The target is ectoine synthase from Rhizobium radiobacter.

Target sequence: MILRSLASIEGTERDIQSGTGKWRSMRLALAEDGAGASFSVTTVYAGTVTRMHYRNHVETVYILEGEAVLTNHETNEMHPIRGGDLYILDKHERHSVHAITLLKAISIFSPPLTGAEDHDDSGSYPAS

Starting binder sequence: GEISKEKQKEMLREMIKLLELIQKGVKGADKALDKLLQEYFLQVESKEAKMANIMINKHFEKGMFLDDEKEKNEAFDKAKKAAREAIKVLNQ

The two are predicted to dock like this:
């Protein structure tokens, strides 16, 4: 049995501030934990836009609080999202998130992230 | 406080200049534009100004994802068009 809290990982290597200052990811579960998926609580700061393309993972995102606009760049569709909404990038869609307010979300990746991945402006993680 | 209409137009004109620099391949112009878009968003209050910023971002982000130079430039042209439309609205 593994038990973690946000408090127990705060300030550790599981608590990642992006190099651009756009988001913070607190990694509660990673590939090493053997759960079959990774689980992160992510804060996205108001007014920021992050472009992402997860070639090697299906990402599921649940919005805990806040408002944002999700753009699917495969279809050019824009979707308002808010606390209580969930989206799944089951086709590895190129997408952007524009945070209207401070955004808190759960991000789940399958296969799981290793925790060594760097998130760049093109938004890709290697296969894990 | 929302910034003045004149300051908003000044920032929108600067976005157009940065988009042109991106189209010319000037290194760092994309990061400068990204920062300017965030600054604009945080300093405007009206739904119209926030939506204009969102539309400029949409086209800019699309251009950053594309590999084909013609398609990239078309996306960046649409971002500039959205910024020019925002200036026109502010002039009314």
């Amino acid at each position: 049995m593994i038990l973690r809290s946000l408090a127990s990982i705060e300030g550790t290597e599981r608590d990642i501030q992006s190099g651009t200052g756009k988001w913070r990811s607190m990694r509660l579960a990673l590939a090493e934990d053997g759960a079959g998926a990774s689980f992160s609580v992510t804060t996205v700061y108001a007014g920021t836009v992050t472009r992402m393309h997860y070639r090697n993972h299906v990402e599921t995102v649940y919005i805990l609080e806040g408002e944002a606009v999700l753009t699917n760049h495969e279809t050019n569709e824009m979707h308002p999202i808010r606390g209580g909404d969930l989206y799944i990038l089951d086709k590895h869609e190129r997408h952007s998130v524009h945070a209207i307010t401070l955004l808190k979300a759960i991000s789940i990746f399958s296969p799981p992230l290793t925790g060594a991945e760097d998130h760049d402006d093109s938004g890709s993680y290697p296969a894990s | 406080g929302e910034i003045s209409k004149e300051k908003q137009k000044e920032m929108l004109r600067e976005m157009i200049k940065l988009l042109e620099l991106i189209q010319k391949g000037v290194k760092g112009a994309d990061k400068a534009l990204d920062k300017l878009l965030q600054e604009y968003f945080l300093q405007v209050e009206s739904k119209e100004a926030k939506m204009a910023n969102i539309m400029i971002n949409k086209h800019f982000e699309k251009g950053m994802f594309l590999d084909d130079e013609k398609e990239k430039n078309e996306a960046f042209d649409k971002a500039k068009k959205a910024a020019r439309e925002a200036i026109k609205v502010l002039n009314q």

Every structure here is predicted, and every binding outcome is computed from those structures rather than measured.

## Positions 38 and 41

The binder is modified with glutamate in place of Gln38 and asparagine in place of Phe41, and its predicted affinity falls sharply. Both sit on the binder's second helix. Phe41 lies against the target's Gly47, His98 and Ile100, whereas asparagine reaches only Gly47. Glu38 keeps target Gly47 and adds Thr48. Lost aromatic packing is a likely cost, though the substitutions are not tested separately.

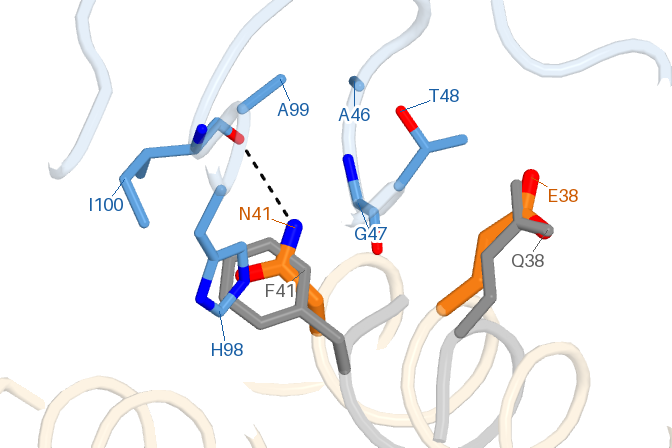
Asparagine in place of Phe41 and glutamate in place of Gln38 near target Gly47, His98 and Ile100, with old side chains gray, new ones orange and target residues blue. Each close-up shows one of several predicted models, with close polar atoms joined by dashes; the text follows the consensus of the predictions, so the two can differ.

## Positions 54 and 64

With valine in place of Ile54 and tryptophan in place of Met64, both on the third helix, predicted affinity is lower than for the running best. The shorter valine keeps the target's His98 but loses Ile100. Tryptophan retains methionine's contact with target Arg51 and adds Ser122. Either change could be responsible.

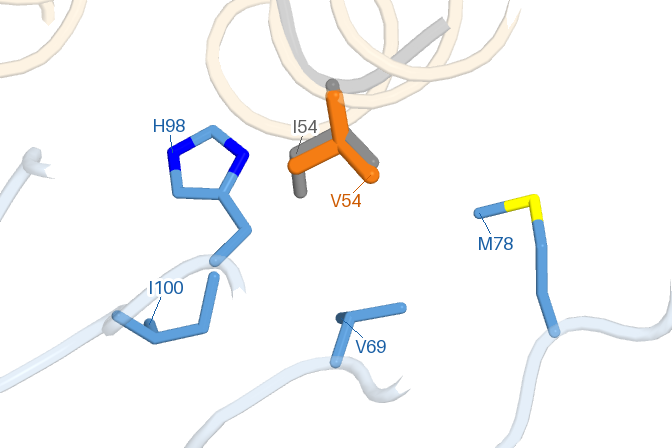
Valine in place of Ile54, beside target His98 and Ile100.

## Positions 42 and 58

The next variant has tyrosine in place of Leu42 and threonine in place of Lys58, and modelled affinity worsens greatly. Leucine's packing on the target's Ala46 gives way to a hydrogen bond with its backbone. Lys58 lies along target Asn76 and Met78 and bonds to the Asn76 backbone, while the short threonine touches only Met78. Both losses of packing may matter.

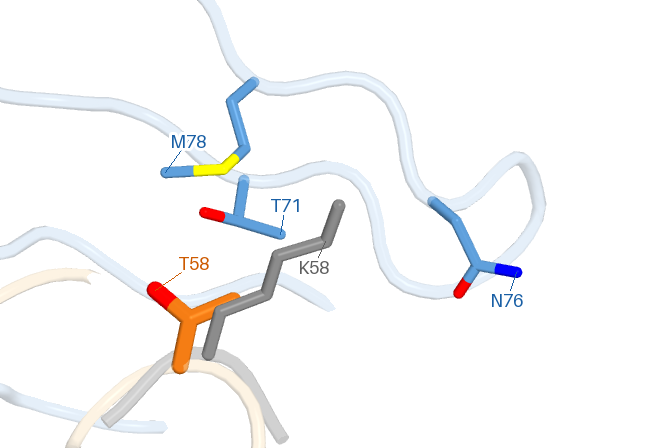
Threonine in place of Lys58, with target Thr71, Asn76 and Met78.

## Positions 61 and 65

Aspartate in place of Glu61, together with tryptophan in place of Phe65, is predicted to hurt binding. Aspartate preserves the salt bridge to the target's Arg51 and the hydrogen bond to Ser96, but no longer packs on Val49 or Ser96. Tryptophan keeps target Arg51, His73 and His95 while losing Met52 and Arg94. New contacts with target Tyr125 and Pro126 apparently do not compensate.

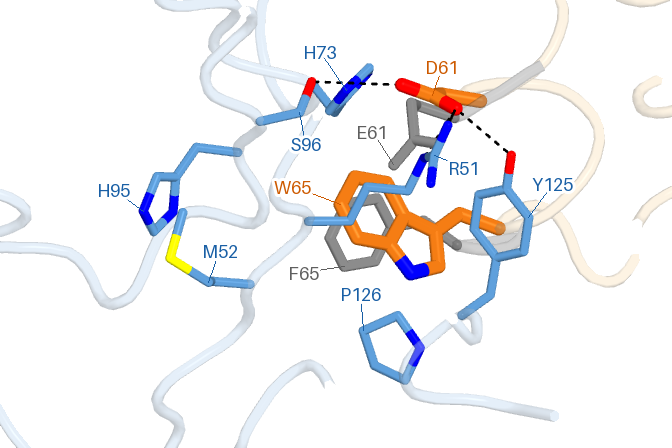
Aspartate in place of Glu61 and tryptophan in place of Phe65, around target Arg51, His73, His95 and Ser96.

## Positions 58 and 66

With glutamine in place of Lys58 and phenylalanine in place of Leu66, expected affinity goes down. Glutamine touches the target's Thr71 and Met78 but gives up Asn76, and binder Lys62 loses target His73. Position 66, in a loop, makes no stable target contact with either side chain, so suspicion falls mainly on position 58.

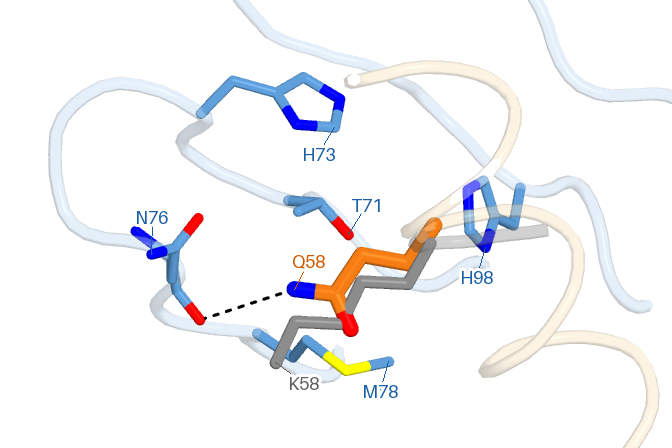
Glutamine in place of Lys58, near target Thr71, Asn76 and Met78.

## Positions 61 and 66

The binder receives lysine in place of Glu61 and isoleucine in place of Leu66, and its predicted affinity falls steeply. The variant cannot be placed reliably on the target, so its contacts are unknown. Putting a positive charge where glutamate pairs with the target's Arg51 plausibly turns attraction into repulsion.

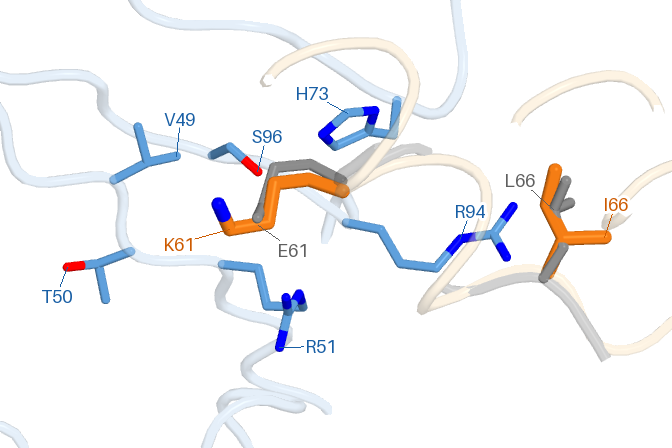
Lysine in place of Glu61 and isoleucine in place of Leu66, laid onto the earlier design's pose near target Val49, Arg51 and Ser96.

## Position 42

For glutamine in place of Leu42, computed affinity is lower than for the running best. Like tyrosine, glutamine exchanges packing on the target's Ala46 for a hydrogen bond to its backbone, and binder Gln38 again loses target Gly47. Nonpolar contact seems to be worth more here than that bond.

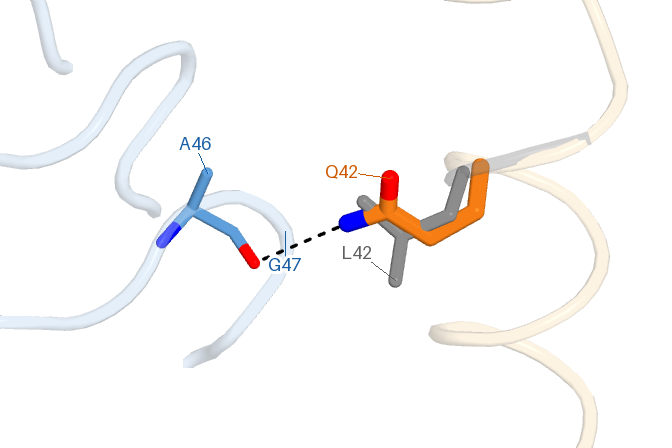
Glutamine in place of Leu42, beside target Ala46 and Gly47.

## Position 41

This variant carries leucine in place of Phe41, and predicted affinity worsens. Leucine holds the target's Ile100 but loses Gly47 and His98. Hydrophobicity alone appears insufficient: the broad ring spans a surface that neither leucine nor asparagine covers.

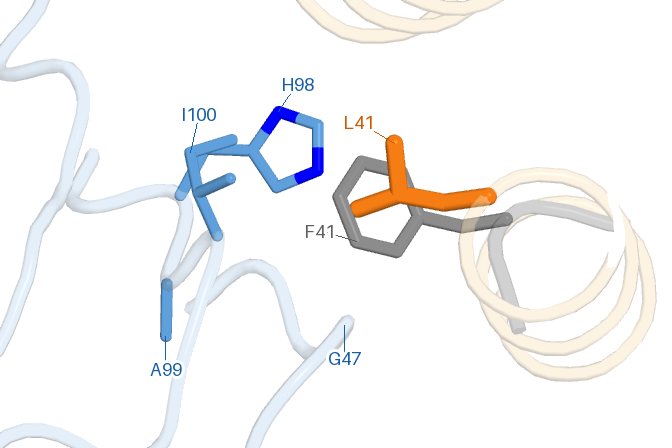
Leucine in place of Phe41, with target Gly47, His98 and Ile100.

## Positions 51 and 54

Arginine in place of both Met51 and Ile54 is predicted to hurt binding severely. No dependable bound arrangement emerges, so there are no new contacts to explain the result. Binder Met51 has no lasting target contact, whereas Ile54 rests on the target's His98 and Ile100, where a long, positive side chain may fit poorly.

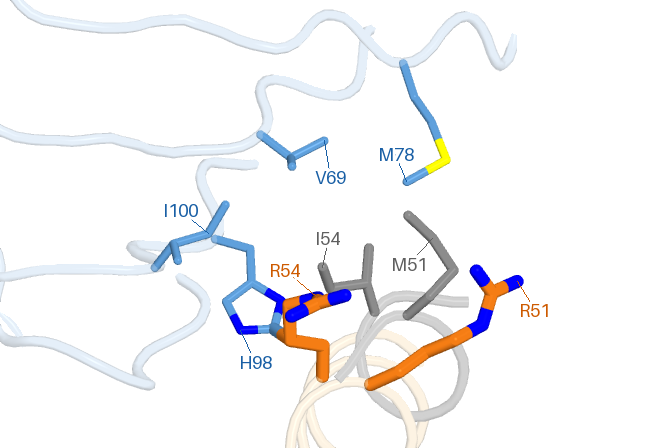
Arginine in place of both Ile54 and Met51, near target Val69, Met78, His98 and Ile100.

## Position 64

With glutamate in place of Met64, expected affinity holds roughly steady. Glutamate keeps the packing on the target's Arg51 and adds a salt bridge. Binder Glu61 already pairs with that arginine, so a second acid may add little. The starting design remains the running best.

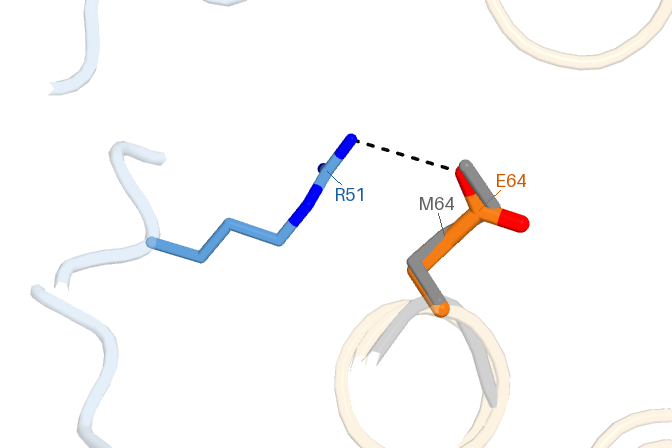
Glutamate in place of Met64, beside target Arg51.

## Position 65

The binder is given lysine in place of Phe65, and its modelled affinity drops sharply. Phenylalanine nestles among the target's Arg51, Met52, His73, Arg94 and His95, while the lysine variant finds no reliable placement. Removing a hydrophobic side chain and bringing positive charge between two arginines probably both count against it.

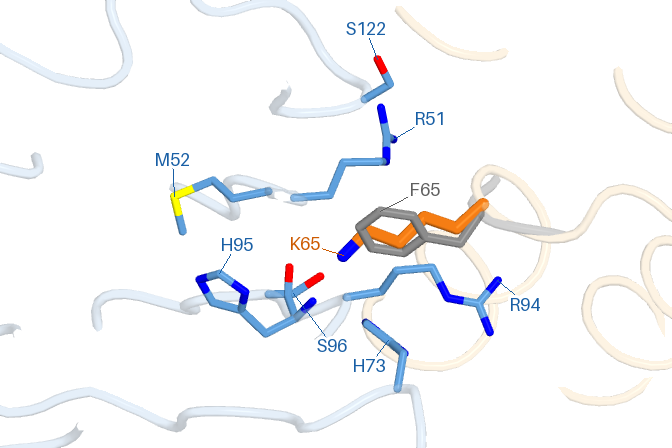
Lysine in place of Phe65, laid onto the earlier design's pose among target Arg51, Met52, His73, Arg94 and His95.

## Positions 58 and 60

With phenylalanine in place of Lys58 and tyrosine in place of Phe60, predicted affinity is higher than for the running best. The ring at 58 covers the target's Thr71, Asn76 and Met78 together, which neither threonine nor glutamine does. Phe60 only grazes target Arg51, but tyrosine's hydroxyl allows a hydrogen bond to it. These gains seem to outweigh the lost hydrogen bonds of binder Lys58 and Lys62, though the credit cannot be divided. This variant becomes the running best.

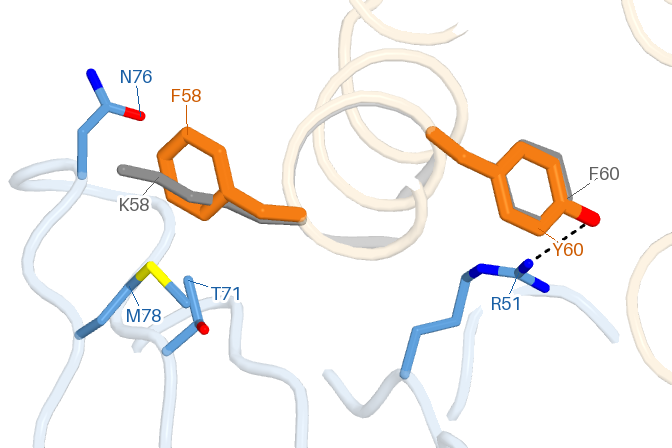
Phenylalanine in place of Lys58 and tyrosine in place of Phe60, with target Arg51, Thr71, Asn76 and Met78.

## Position 54

Next comes glutamate in place of Ile54, and computed affinity improves. Glutamate gives up the target's Ile100, but packs on Val69, Met78 and His98 and forms a hydrogen bond to the histidine. The site apparently suits a side chain that has both reach and a hydrogen bond acceptor, a combination that valine and arginine lack. Glu54 is carried forward with Phe58 and Tyr60.

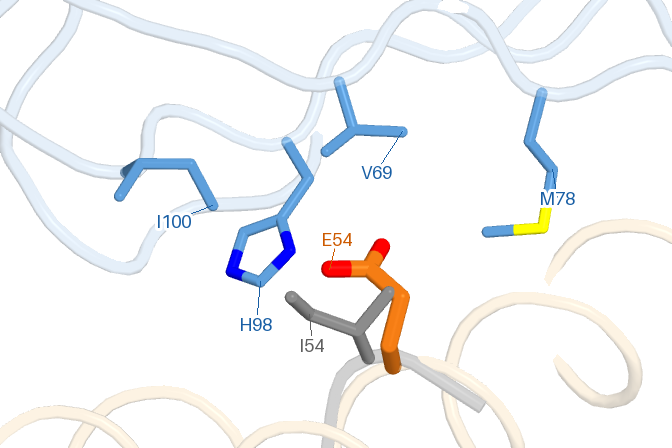
Glutamate in place of Ile54, among target Val69, Met78, His98 and Ile100.

## Position 65 again

Leucine in place of Phe65 is predicted neither to help nor to hurt binding appreciably. It keeps the target's Arg51, His73 and Arg94 but loses Met52 and His95. Its backbone hydrogen bond to target Arg94, and a salt bridge from binder Asp67 to the same arginine, may offset the loss. The running best keeps Phe65.

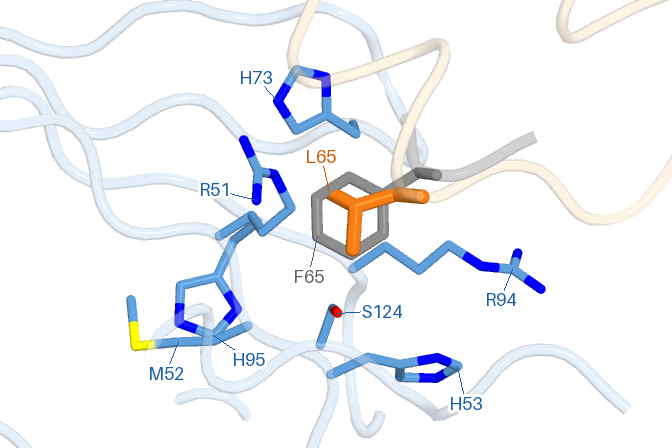
Leucine in place of Phe65, among target Arg51, Met52, His73, Arg94 and His95.

## Positions 8 and 65

With isoleucine in place of Gln8 and leucine in place of Phe65, expected affinity again stays about level. Position 8, on the first helix, has no stable target contact before or after. Leucine touches the same target residues, this time without the extra bonds to Arg94, so its nonpolar packing may be enough. Neither substitution is kept.

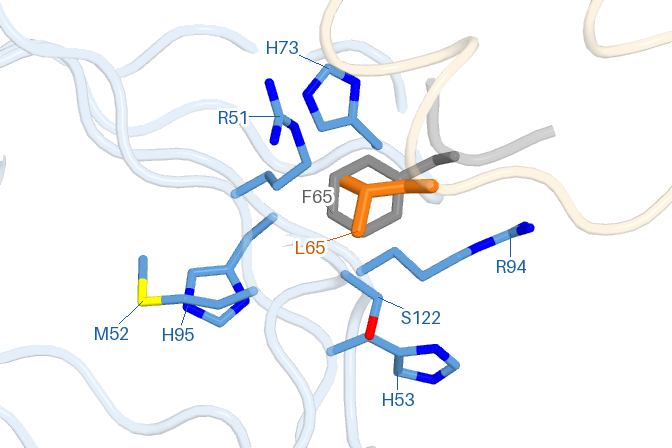
Leucine in place of Phe65 in the variant that also carries Ile8, near target Arg51, His73 and Arg94.

## Positions 61 and 65 again

The binder takes aspartate in place of Glu61 and leucine in place of Phe65, and its predicted affinity falls. Since leucine alone is neutral, the decline points to aspartate. It keeps the salt bridge to the target's Arg51 but, as before, misses Val49, and binder Tyr60 loses its hydrogen bond to that arginine. The hydrogen bond to target Ser96 also goes, though it does so with leucine alone too. Glutamate's length seems to matter as well as its charge.

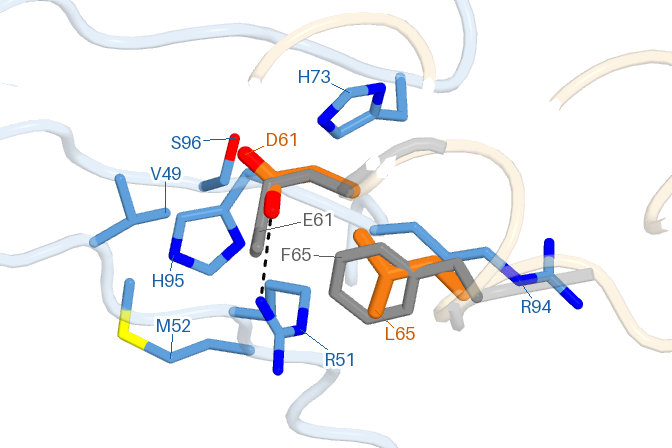
Aspartate in place of Glu61 and leucine in place of Phe65, near target Val49, Arg51, Arg94 and Ser96.

## The resulting design

The best design overall carries Glu54, Phe58 and Tyr60. Its interface is modelled with confidence, and its predicted binding is far better than that of the starting design.

Final binder sequence: GEISKEKQKEMLREMIKLLELIQKGVKGADKALDKLLQEYFLQVESKEAKMANEMINFHYEKGMFLDDEKEKNEAFDKAKKAAREAIKVLNQ

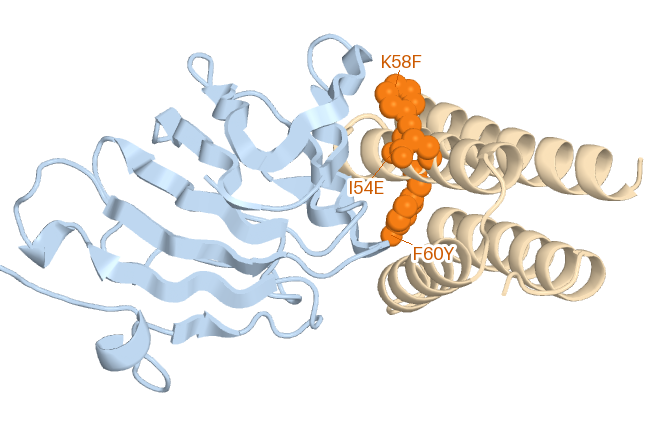
The whole final complex, with the target pale blue, the binder pale orange and the side chains that differ from the start as orange spheres.

## What the target wants

On the binder's second helix, the predictions favor an aromatic ring at 41, spanning the target's Gly47, His98 and Ile100, and nonpolar leucine at 42, against Ala46.

On the third helix, they favor glutamate at 54, bonded to target His98, and glutamate at 61, reaching target Val49, Arg51 and Ser96. Phenylalanine at 58, over target Thr71, Asn76 and Met78, and tyrosine at 60, bonded to Arg51, are favored as a pair. Position 65 calls for a hydrophobic side chain, either phenylalanine or leucine, while 64 accepts methionine or glutamate.

The predictions argue against smaller side chains at 41 and 61 and polar groups at 42. They weigh heavily against lysine at 65, and against the variants that bring positive charge to 54 or 61.